Student: The binder covers a surface of strands, loops and helices on a Helicobacter methylated-DNA--[protein]-cysteine S-methyltransferase, a DNA repair protein.

The target sequence is MYYQIFHTLMGDFFALESKGKITILHQNLSLLPPNAKLCTTALLEKCINEVDCYLRGELKEFSLPFALSGSKFEREVYQALLSVRYGKITTYQSLALAINSPHSCRAIGNALAKNPLLLLIPCHRVICKNGKLGGYVLGEEKKRELLELEKNYNLKMSIS

The starting minibinder is SRRERLRMRVTKLKNELKVTKKAIRDFRRRIRRAERKLAHPKKLSKKELKRLKQELKDLKQNLKDSKEEYKKLKKQLKEAEKKLNQ

Here is the predicted structure of the unmutated complex.
Amino acid sequence: MYYQIFHTLMGDFFALESKGKITILHQNLSLLPPNAKLCTTALLEKCINEVDCYLRGELKEFSLPFALSGSKFEREVYQALLSVRYGKITTYQSLALAINSPHSCRAIGNALAKNPLLLLIPCHRVICKNGKLGGYVLGEEKKRELLELEKNYNLKMSIS
Amino acid sequence: SRRERLRMRVTKLKNELKVTKKAIRDFRRRIRRAERKLAHPKKLSKKELKRLKQELKDLKQNLKDSKEEYKKLKKQLKEAEKKLNQ
């Protein structure tokens, strides 16, 4: 397993590669496995570049190989969320229906809080049905910034 | 321009030093936590003790590697700043 730490417009991230796939993209270094080695591989370099381009508004779709982890339920949530494309949003309730678990909104919220692949698994695109943002791993302000970057949040049209 | 590229490299190296220093602090914190658990070995199964010892070894190696990267980045920054001031 290889990792690199890098600076972005949205703060410091690290990325972990295992078996040729990105397995963690996050800001919480406590998630870094203790046996991971500091090394910039070709895949990690590509990941750093794509994250930088995405955050600058120059990339809409990632082309990184990644692997989903977590419980079966968590992986189902993440898989369904991958269908929510750049500039689109969904709700916790719509996501619950998509995985055939209509009463699971709280459990979905918990799964999104455990998202190990920030940006790649677009949990920032999930909002409450009443229009409120809900929680986000990096906080509500950063969630709002990502939605404004993608120009898919109706409540705020202009930042000059 | 060559001078503009040097200024950008200096900024990048300063940022890399900052993130590397943050990693060093985090590894030290995780090492202290693991060492506190190992101070009470009778509360741990044989399997848990072996796992925790291996984890501590890996964290210490990551701390060493991060310190080496920090030193390397400091040297590169010093050289880049020297070129910028020529």

How should I read the comparisons?

Tutor: Each candidate is built on the current lead and compared with it. All structures and binding effects are model predictions, so experiments might show something different.

Student: Binder Arg30 hydrogen-bonds to the backbone of target Leu29 and Leu32, and binder Glu69 rests on target Leu38. Is binding preserved in R30N/E69Q?

Tutor: No, predicted binding falls sharply, and no reliable pose emerges. Asparagine may be too short to reach that backbone, though two things change at once.

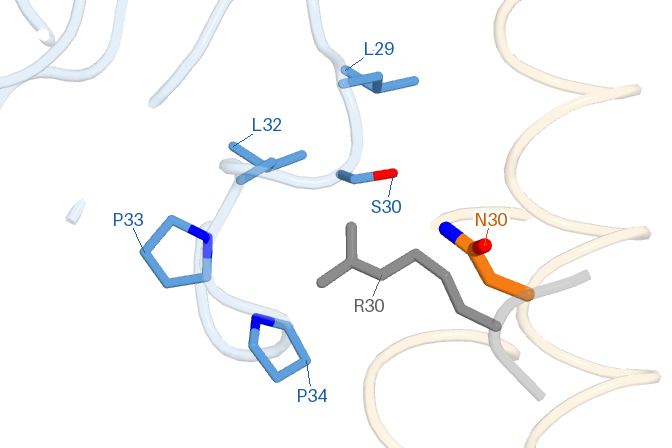
R30N near target Leu29 and Leu32, with the old side chain gray, the new one orange and target residues blue. Each close-up shows one of several predicted models, with close polar atoms joined by dashes; the text goes by what most predictions agree on, which may be fewer bonds.

Student: Binder Val19 touches target Ile5, His7 and Asp12, while binder Asp26 meets target Leu29. Is V19W/D26L stronger, weaker or unchanged?

Tutor: Weaker, by prediction, with an uncertain placement. Tryptophan may crowd the target strands.

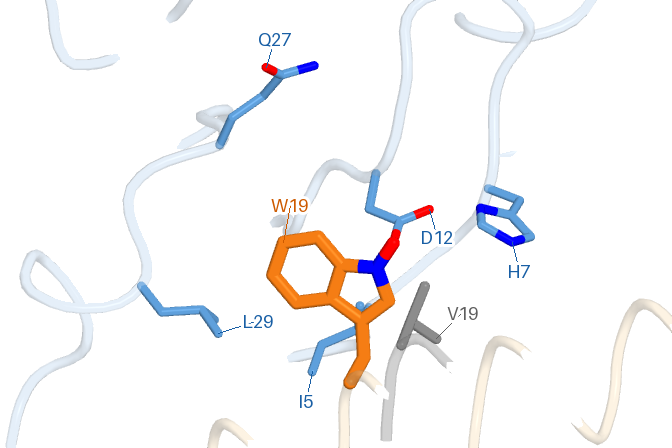
V19W beside target Ile5, His7 and Asp12.

Student: Binder Met8 and Thr11 have no steady target contact. Is M8R/T11I harmful or helpful?

Tutor: Neither; it is predicted to be roughly neutral. The replacements make no lasting contact either, which probably explains why.

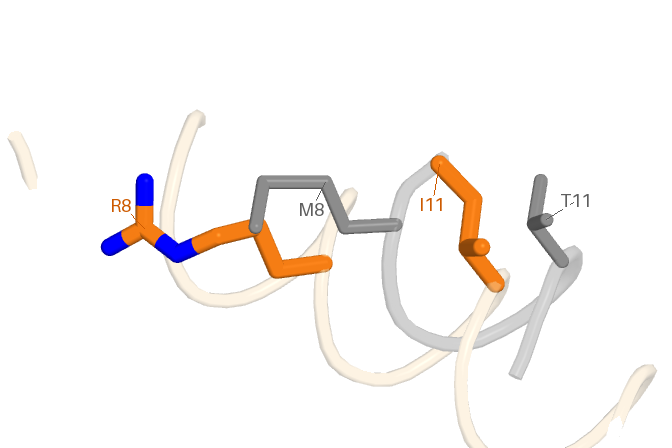
M8R/T11I, with no target residue close enough to draw.

Student: Binder Asn62 hydrogen-bonds to the backbone of target Pro34 and Ala36. Does binding survive N62A/E69F, which also changes the contact with target Leu38?

Tutor: Predicted binding is greatly reduced, without a dependable pose. Alanine's side chain cannot make those bonds, but the phenylalanine could also be responsible.

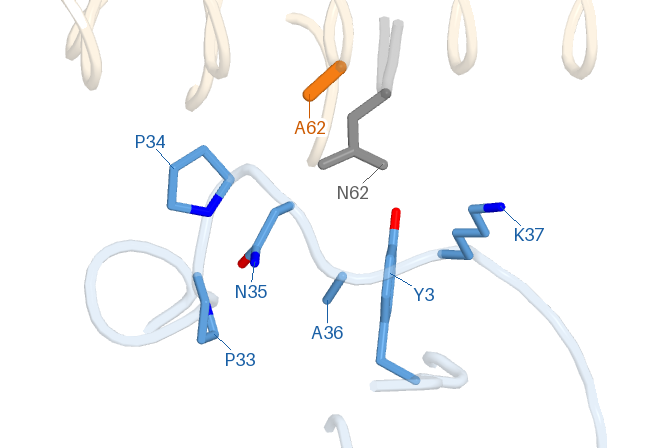
N62A beside target Pro34 and Ala36.

Student: R30Y/D65Q replaces the binder's backbone-bonding arginine and an aspartate with no steady contact. Stronger, weaker or no change?

Tutor: Much weaker in the prediction, and the binder cannot be placed with confidence. A rigid ring may be unable to mimic arginine's flexible reach and multiple hydrogen-bond donors.

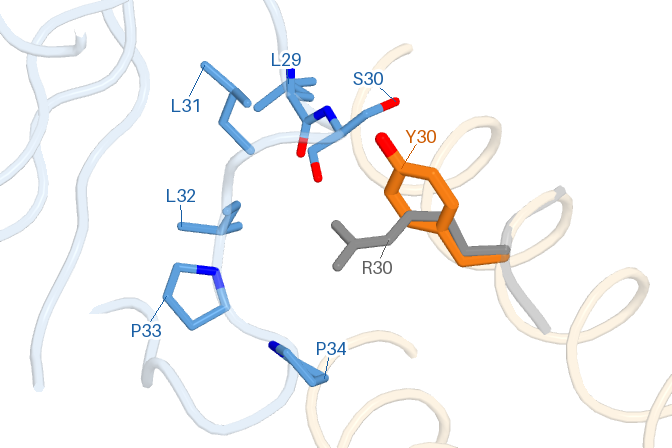
R30Y laid onto the earlier design's pose, near target Leu29 and Leu32.

Student: Does D26H/E69Q, changing the residues against target Leu29 and Leu38, hurt or help?

Tutor: It helps predicted binding greatly and becomes the current lead. Binder His26 packs against target Leu29 and hydrogen-bonds to its backbone, a bond binder Arg30 gives up. Binder Gln69 stays on target Leu38, and binder Asn62 gains a hydrogen bond to target Tyr3. Shedding two negative charges beside leucines may help, though the credit cannot be divided.

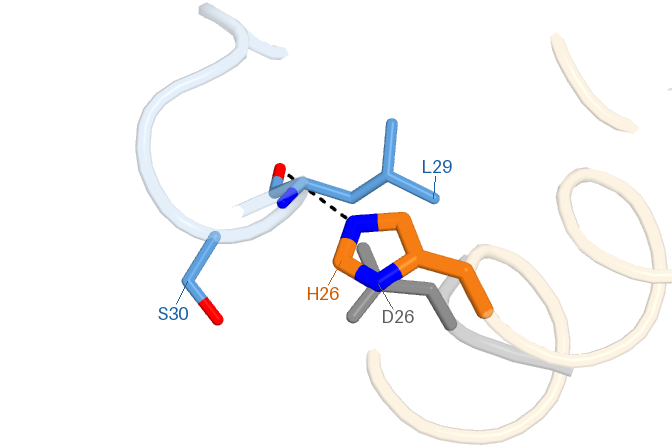
D26H beside target Leu29 and Ser30.

Student: Binder Arg30 still bonds to the backbone of target Leu32, and binder Asp58 lies against target Pro34 and Asn35. Is binding preserved with R30T/D58F?

Tutor: No, a large loss is predicted, so the lead stands. Binder Phe58 touches the same pair, but Thr30 makes no steady contact, presumably for lack of reach.

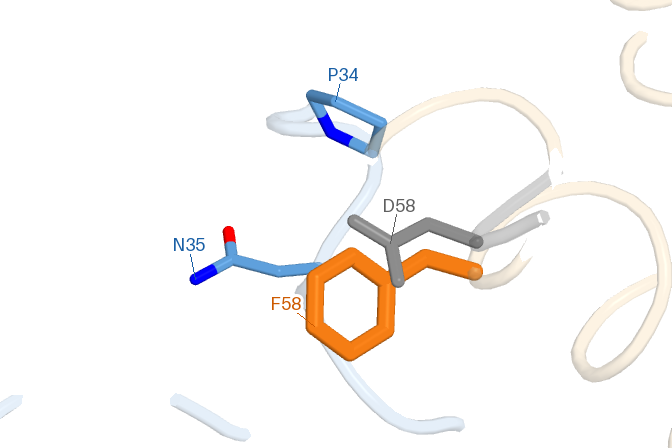
D58F against target Pro34 and Asn35.

Student: V19K/R30K puts lysines at the binder's contacts with target Ile5, His7 and Asp12, and with Leu32. Which bin: stronger, weaker or unchanged?

Tutor: Far weaker, as modelled, with no trustworthy pose. Positive charge alone may not replace arginine's bonding geometry, or lysine may be too long at 19.

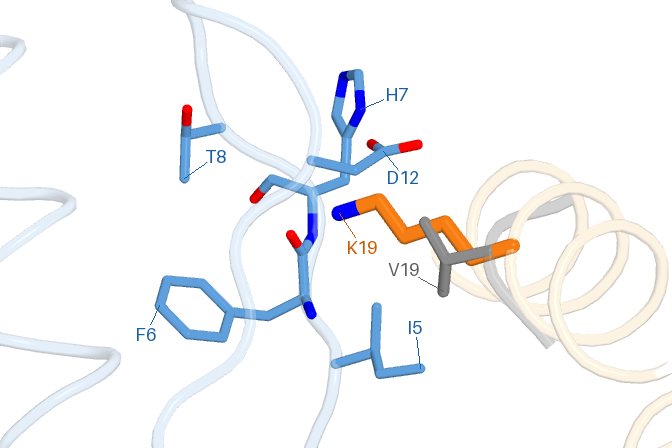
V19K laid onto the earlier design's pose, near target Ile5, His7 and Asp12.

Student: Binder Glu16 has no steady contact, and binder Glu55 touches target Pro34. Is E16N/E55D harmful or helpful?

Tutor: Helpful in the prediction, making this the current lead. Binder Asp55 still touches target Pro34 and binder Asn16 has no regular partner, so the contacts do not explain the gain.

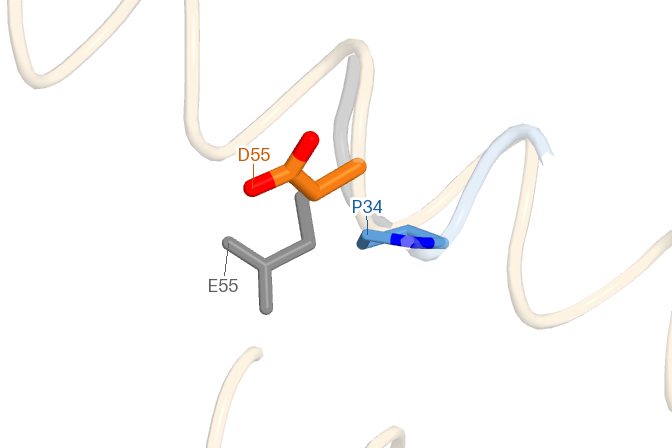
E55D beside target Pro34.

Student: V19I/D58W enlarges the residue on target Ile5, His7 and Asp12, and the one on target Pro34 and Asn35. Does binding hold up?

Tutor: No, it is expected to drop steeply. Binder Ile19 trades target His7 for Phe6, while binder Trp58 keeps both loop contacts. Extra bulk at either site might disturb the fit.

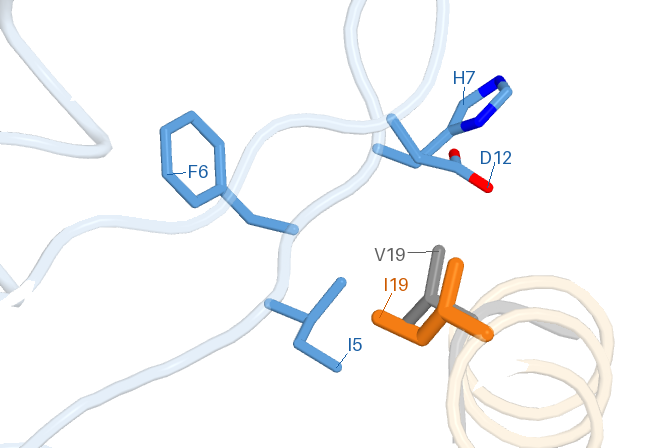
V19I among target Ile5, Phe6, His7 and Asp12.

Student: Binder Lys22 forms a salt bridge with target Asp12 and touches target Leu29, while binder Asp58 meets target Pro34 and Asn35. How would you sort K22M/D58E?

Tutor: As a much weaker predicted binder. Binder Met22 touches target Asp12 but cannot pair with its charge, a plausible cost. Binder Glu58 retains its contacts, while binder Asn62 loses its bond to target Tyr3.

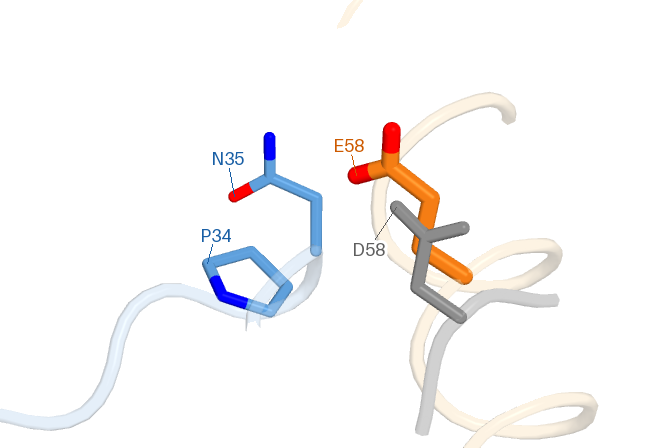
D58E against target Pro34 and Asn35.

Student: Binder Asn15 rests on target His7, which binder Val19 touches along with Ile5 and Asp12. Does N15G/V19A harm or help the complex?

Tutor: It is predicted to help, and becomes the current lead. Binder Gly15 only grazes target His7, and binder Ala19 keeps just target Asp12. However, binder Lys12 and Asn16 now hydrogen-bond to the backbone of target His7, and that lysine forms a salt bridge with target Asp52. Smaller side chains may let the helix settle closer.

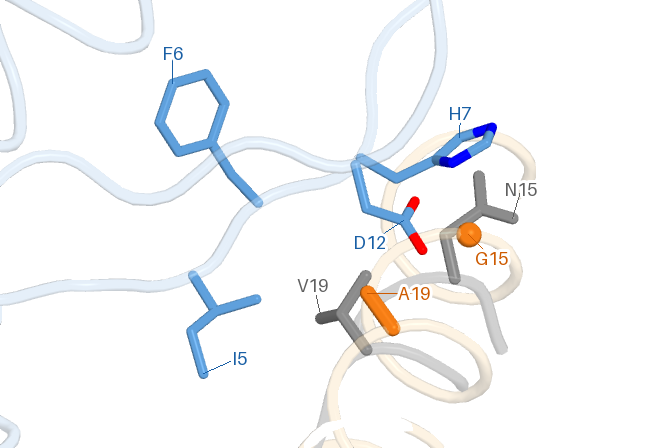
N15G/V19A facing target Ile5, His7 and Asp12.

Student: Binder His26 bonds to the backbone of target Leu29 and touches Ser30, while binder Gln69 sits on target Leu38. Is binding preserved in H26T/Q69Y?

Tutor: Essentially, by prediction, so the lead stays. Binder Thr26 and Phe27 touch target Leu29, and binder Tyr69 contacts target Gln4 and Leu38. Binder Arg30 resumes the backbone bond to target Leu29, perhaps compensating.

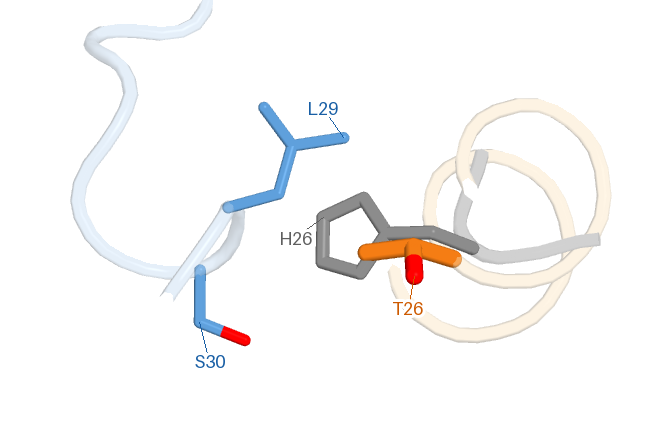
H26T beside target Leu29 and Ser30.

Student: Binder Asn62 bonds to target Tyr3 and the backbone of Pro34 and Ala36, and binder Gln69 touches target Leu38. Is N62I/Q69E stronger, weaker or unchanged?

Tutor: No real change is predicted. Binder Ile62 packs against target Pro34, and binder Glu69 stays on target Leu38. The bond to target Leu29 passes from binder His26 to Arg30. Nonpolar packing may offset the lost asparagine bonds, which appear dispensable here.

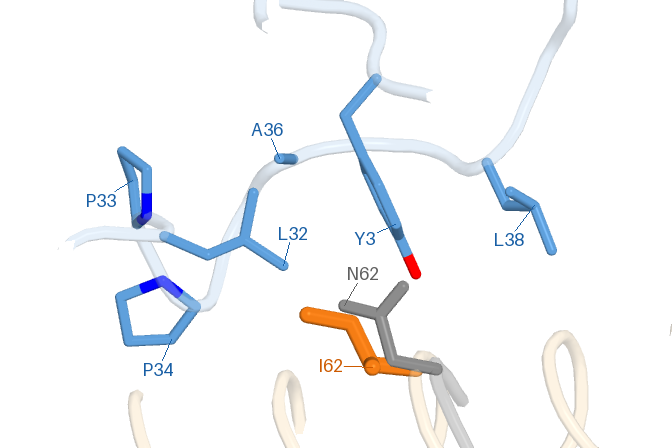
N62I near target Tyr3, Pro34 and Ala36.

Student: Binder Asp55 touches target Pro34, and binder Ser66 just brushes target Tyr3 and Leu38. Is D55Y/S66M harmful or helpful?

Tutor: Roughly neutral, as computed. Binder Tyr55 lies on target Pro34 and binder Met66 on target Tyr3, but binder His26 and Arg30 lose their backbone bonds. The gains and losses may cancel.

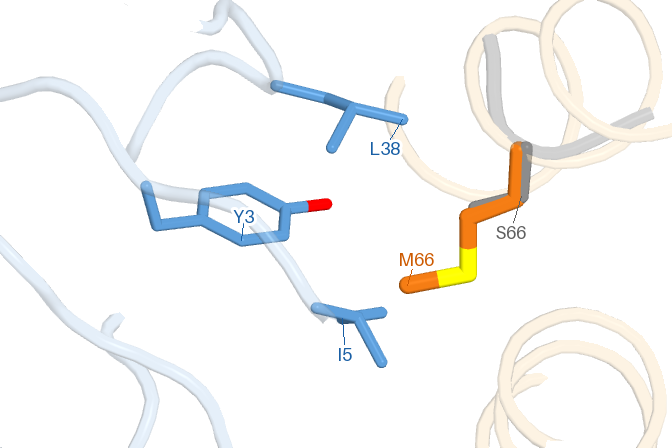
S66M near target Tyr3 and Leu38.

Student: D55F/N62Y changes the contact with target Pro34 and the asparagine bonded to target Tyr3, Pro34 and Ala36. Is binding retained?

Tutor: Predicted binding is reduced. Binder Phe55 has no steady contact, and binder Tyr62 instead touches target Leu32 and bonds to the backbone of Pro33. Binder Lys12 and His26 lose their backbone bonds, suggesting that the rings shift the binder.

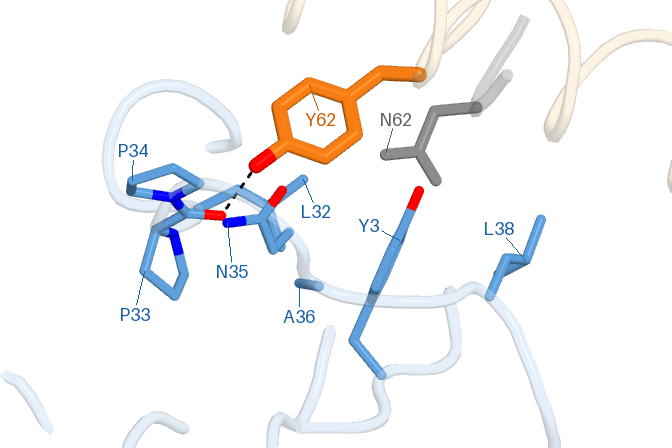
N62Y near target Tyr3, Leu32 and Pro33.

Student: Binder Lys12 and Asn16 bond to the backbone of target His7, and the lysine pairs with target Asp52. Where does K12L/N16T fall: stronger, weaker or level?

Tutor: Weaker, according to the prediction. Both replacements only skim target His7, so the missing hydrogen bonds and salt bridge are the likely cause.

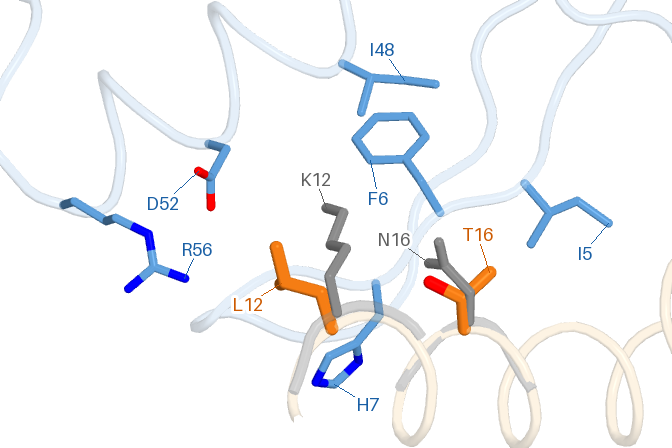
K12L/N16T near target His7 and Asp52.

Student: Binder Glu35 has no steady contact, and binder Asp55 meets target Pro34. Does E35Q/D55E hurt or help?

Tutor: Neither, in the prediction. Binder Gln35 makes no lasting contact, and binder Glu55 keeps target Pro34. This hints that the earlier E16N/E55D gain does not depend on aspartate.

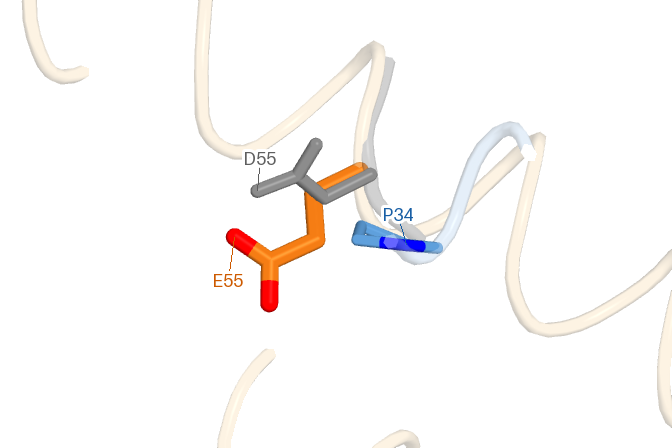
D55E beside target Pro34.

Student: Which design comes out best overall?

Tutor: The one carrying D26H/E69Q, E16N/E55D and N15G/V19A. It is predicted to bind far better than the start, with a confidently modelled interface.

Its sequence is SRRERLRMRVTKLKGNLKATKKAIRHFRRRIRRAERKLAHPKKLSKKELKRLKQDLKDLKQNLKDSKEQYKKLKKQLKEAEKKLNQ

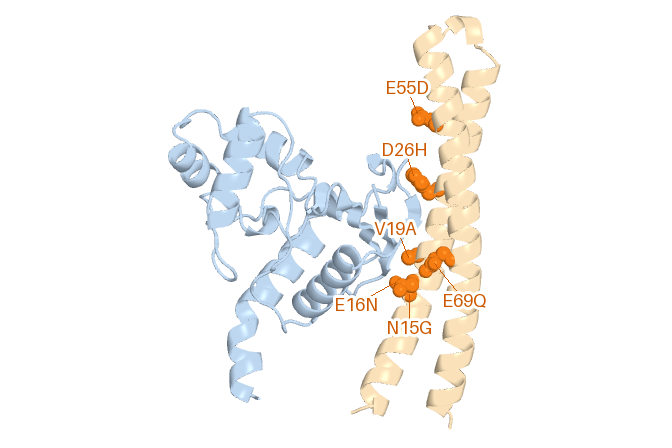
The final complex, with the target pale blue, the binder pale orange and side chains that differ from the start as orange spheres.

Student: What does this target want from a binder?

Tutor: On the binder's first helix, the predictions favor small residues at 15 and 19, with Lys12 and Asn16 bonding to the backbone of target His7. They favor lysines at 12 and 22 for salt bridges to target Asp52 and Asp12. Further along, histidine or threonine at 26, Phe27 and the long Arg30 hold the target around Leu29 and Leu32.

On the second helix, they favor a short Asp58 and Leu59 against target Pro34, and asparagine or isoleucine at 62. Binder positions 55 and 69 accept several kinds of side chain.

They argue against enlarging binder residues 19 or 58, replacing Arg30, or removing the salt-bridging lysines. Since substitutions come in pairs, each single-position preference remains an inference.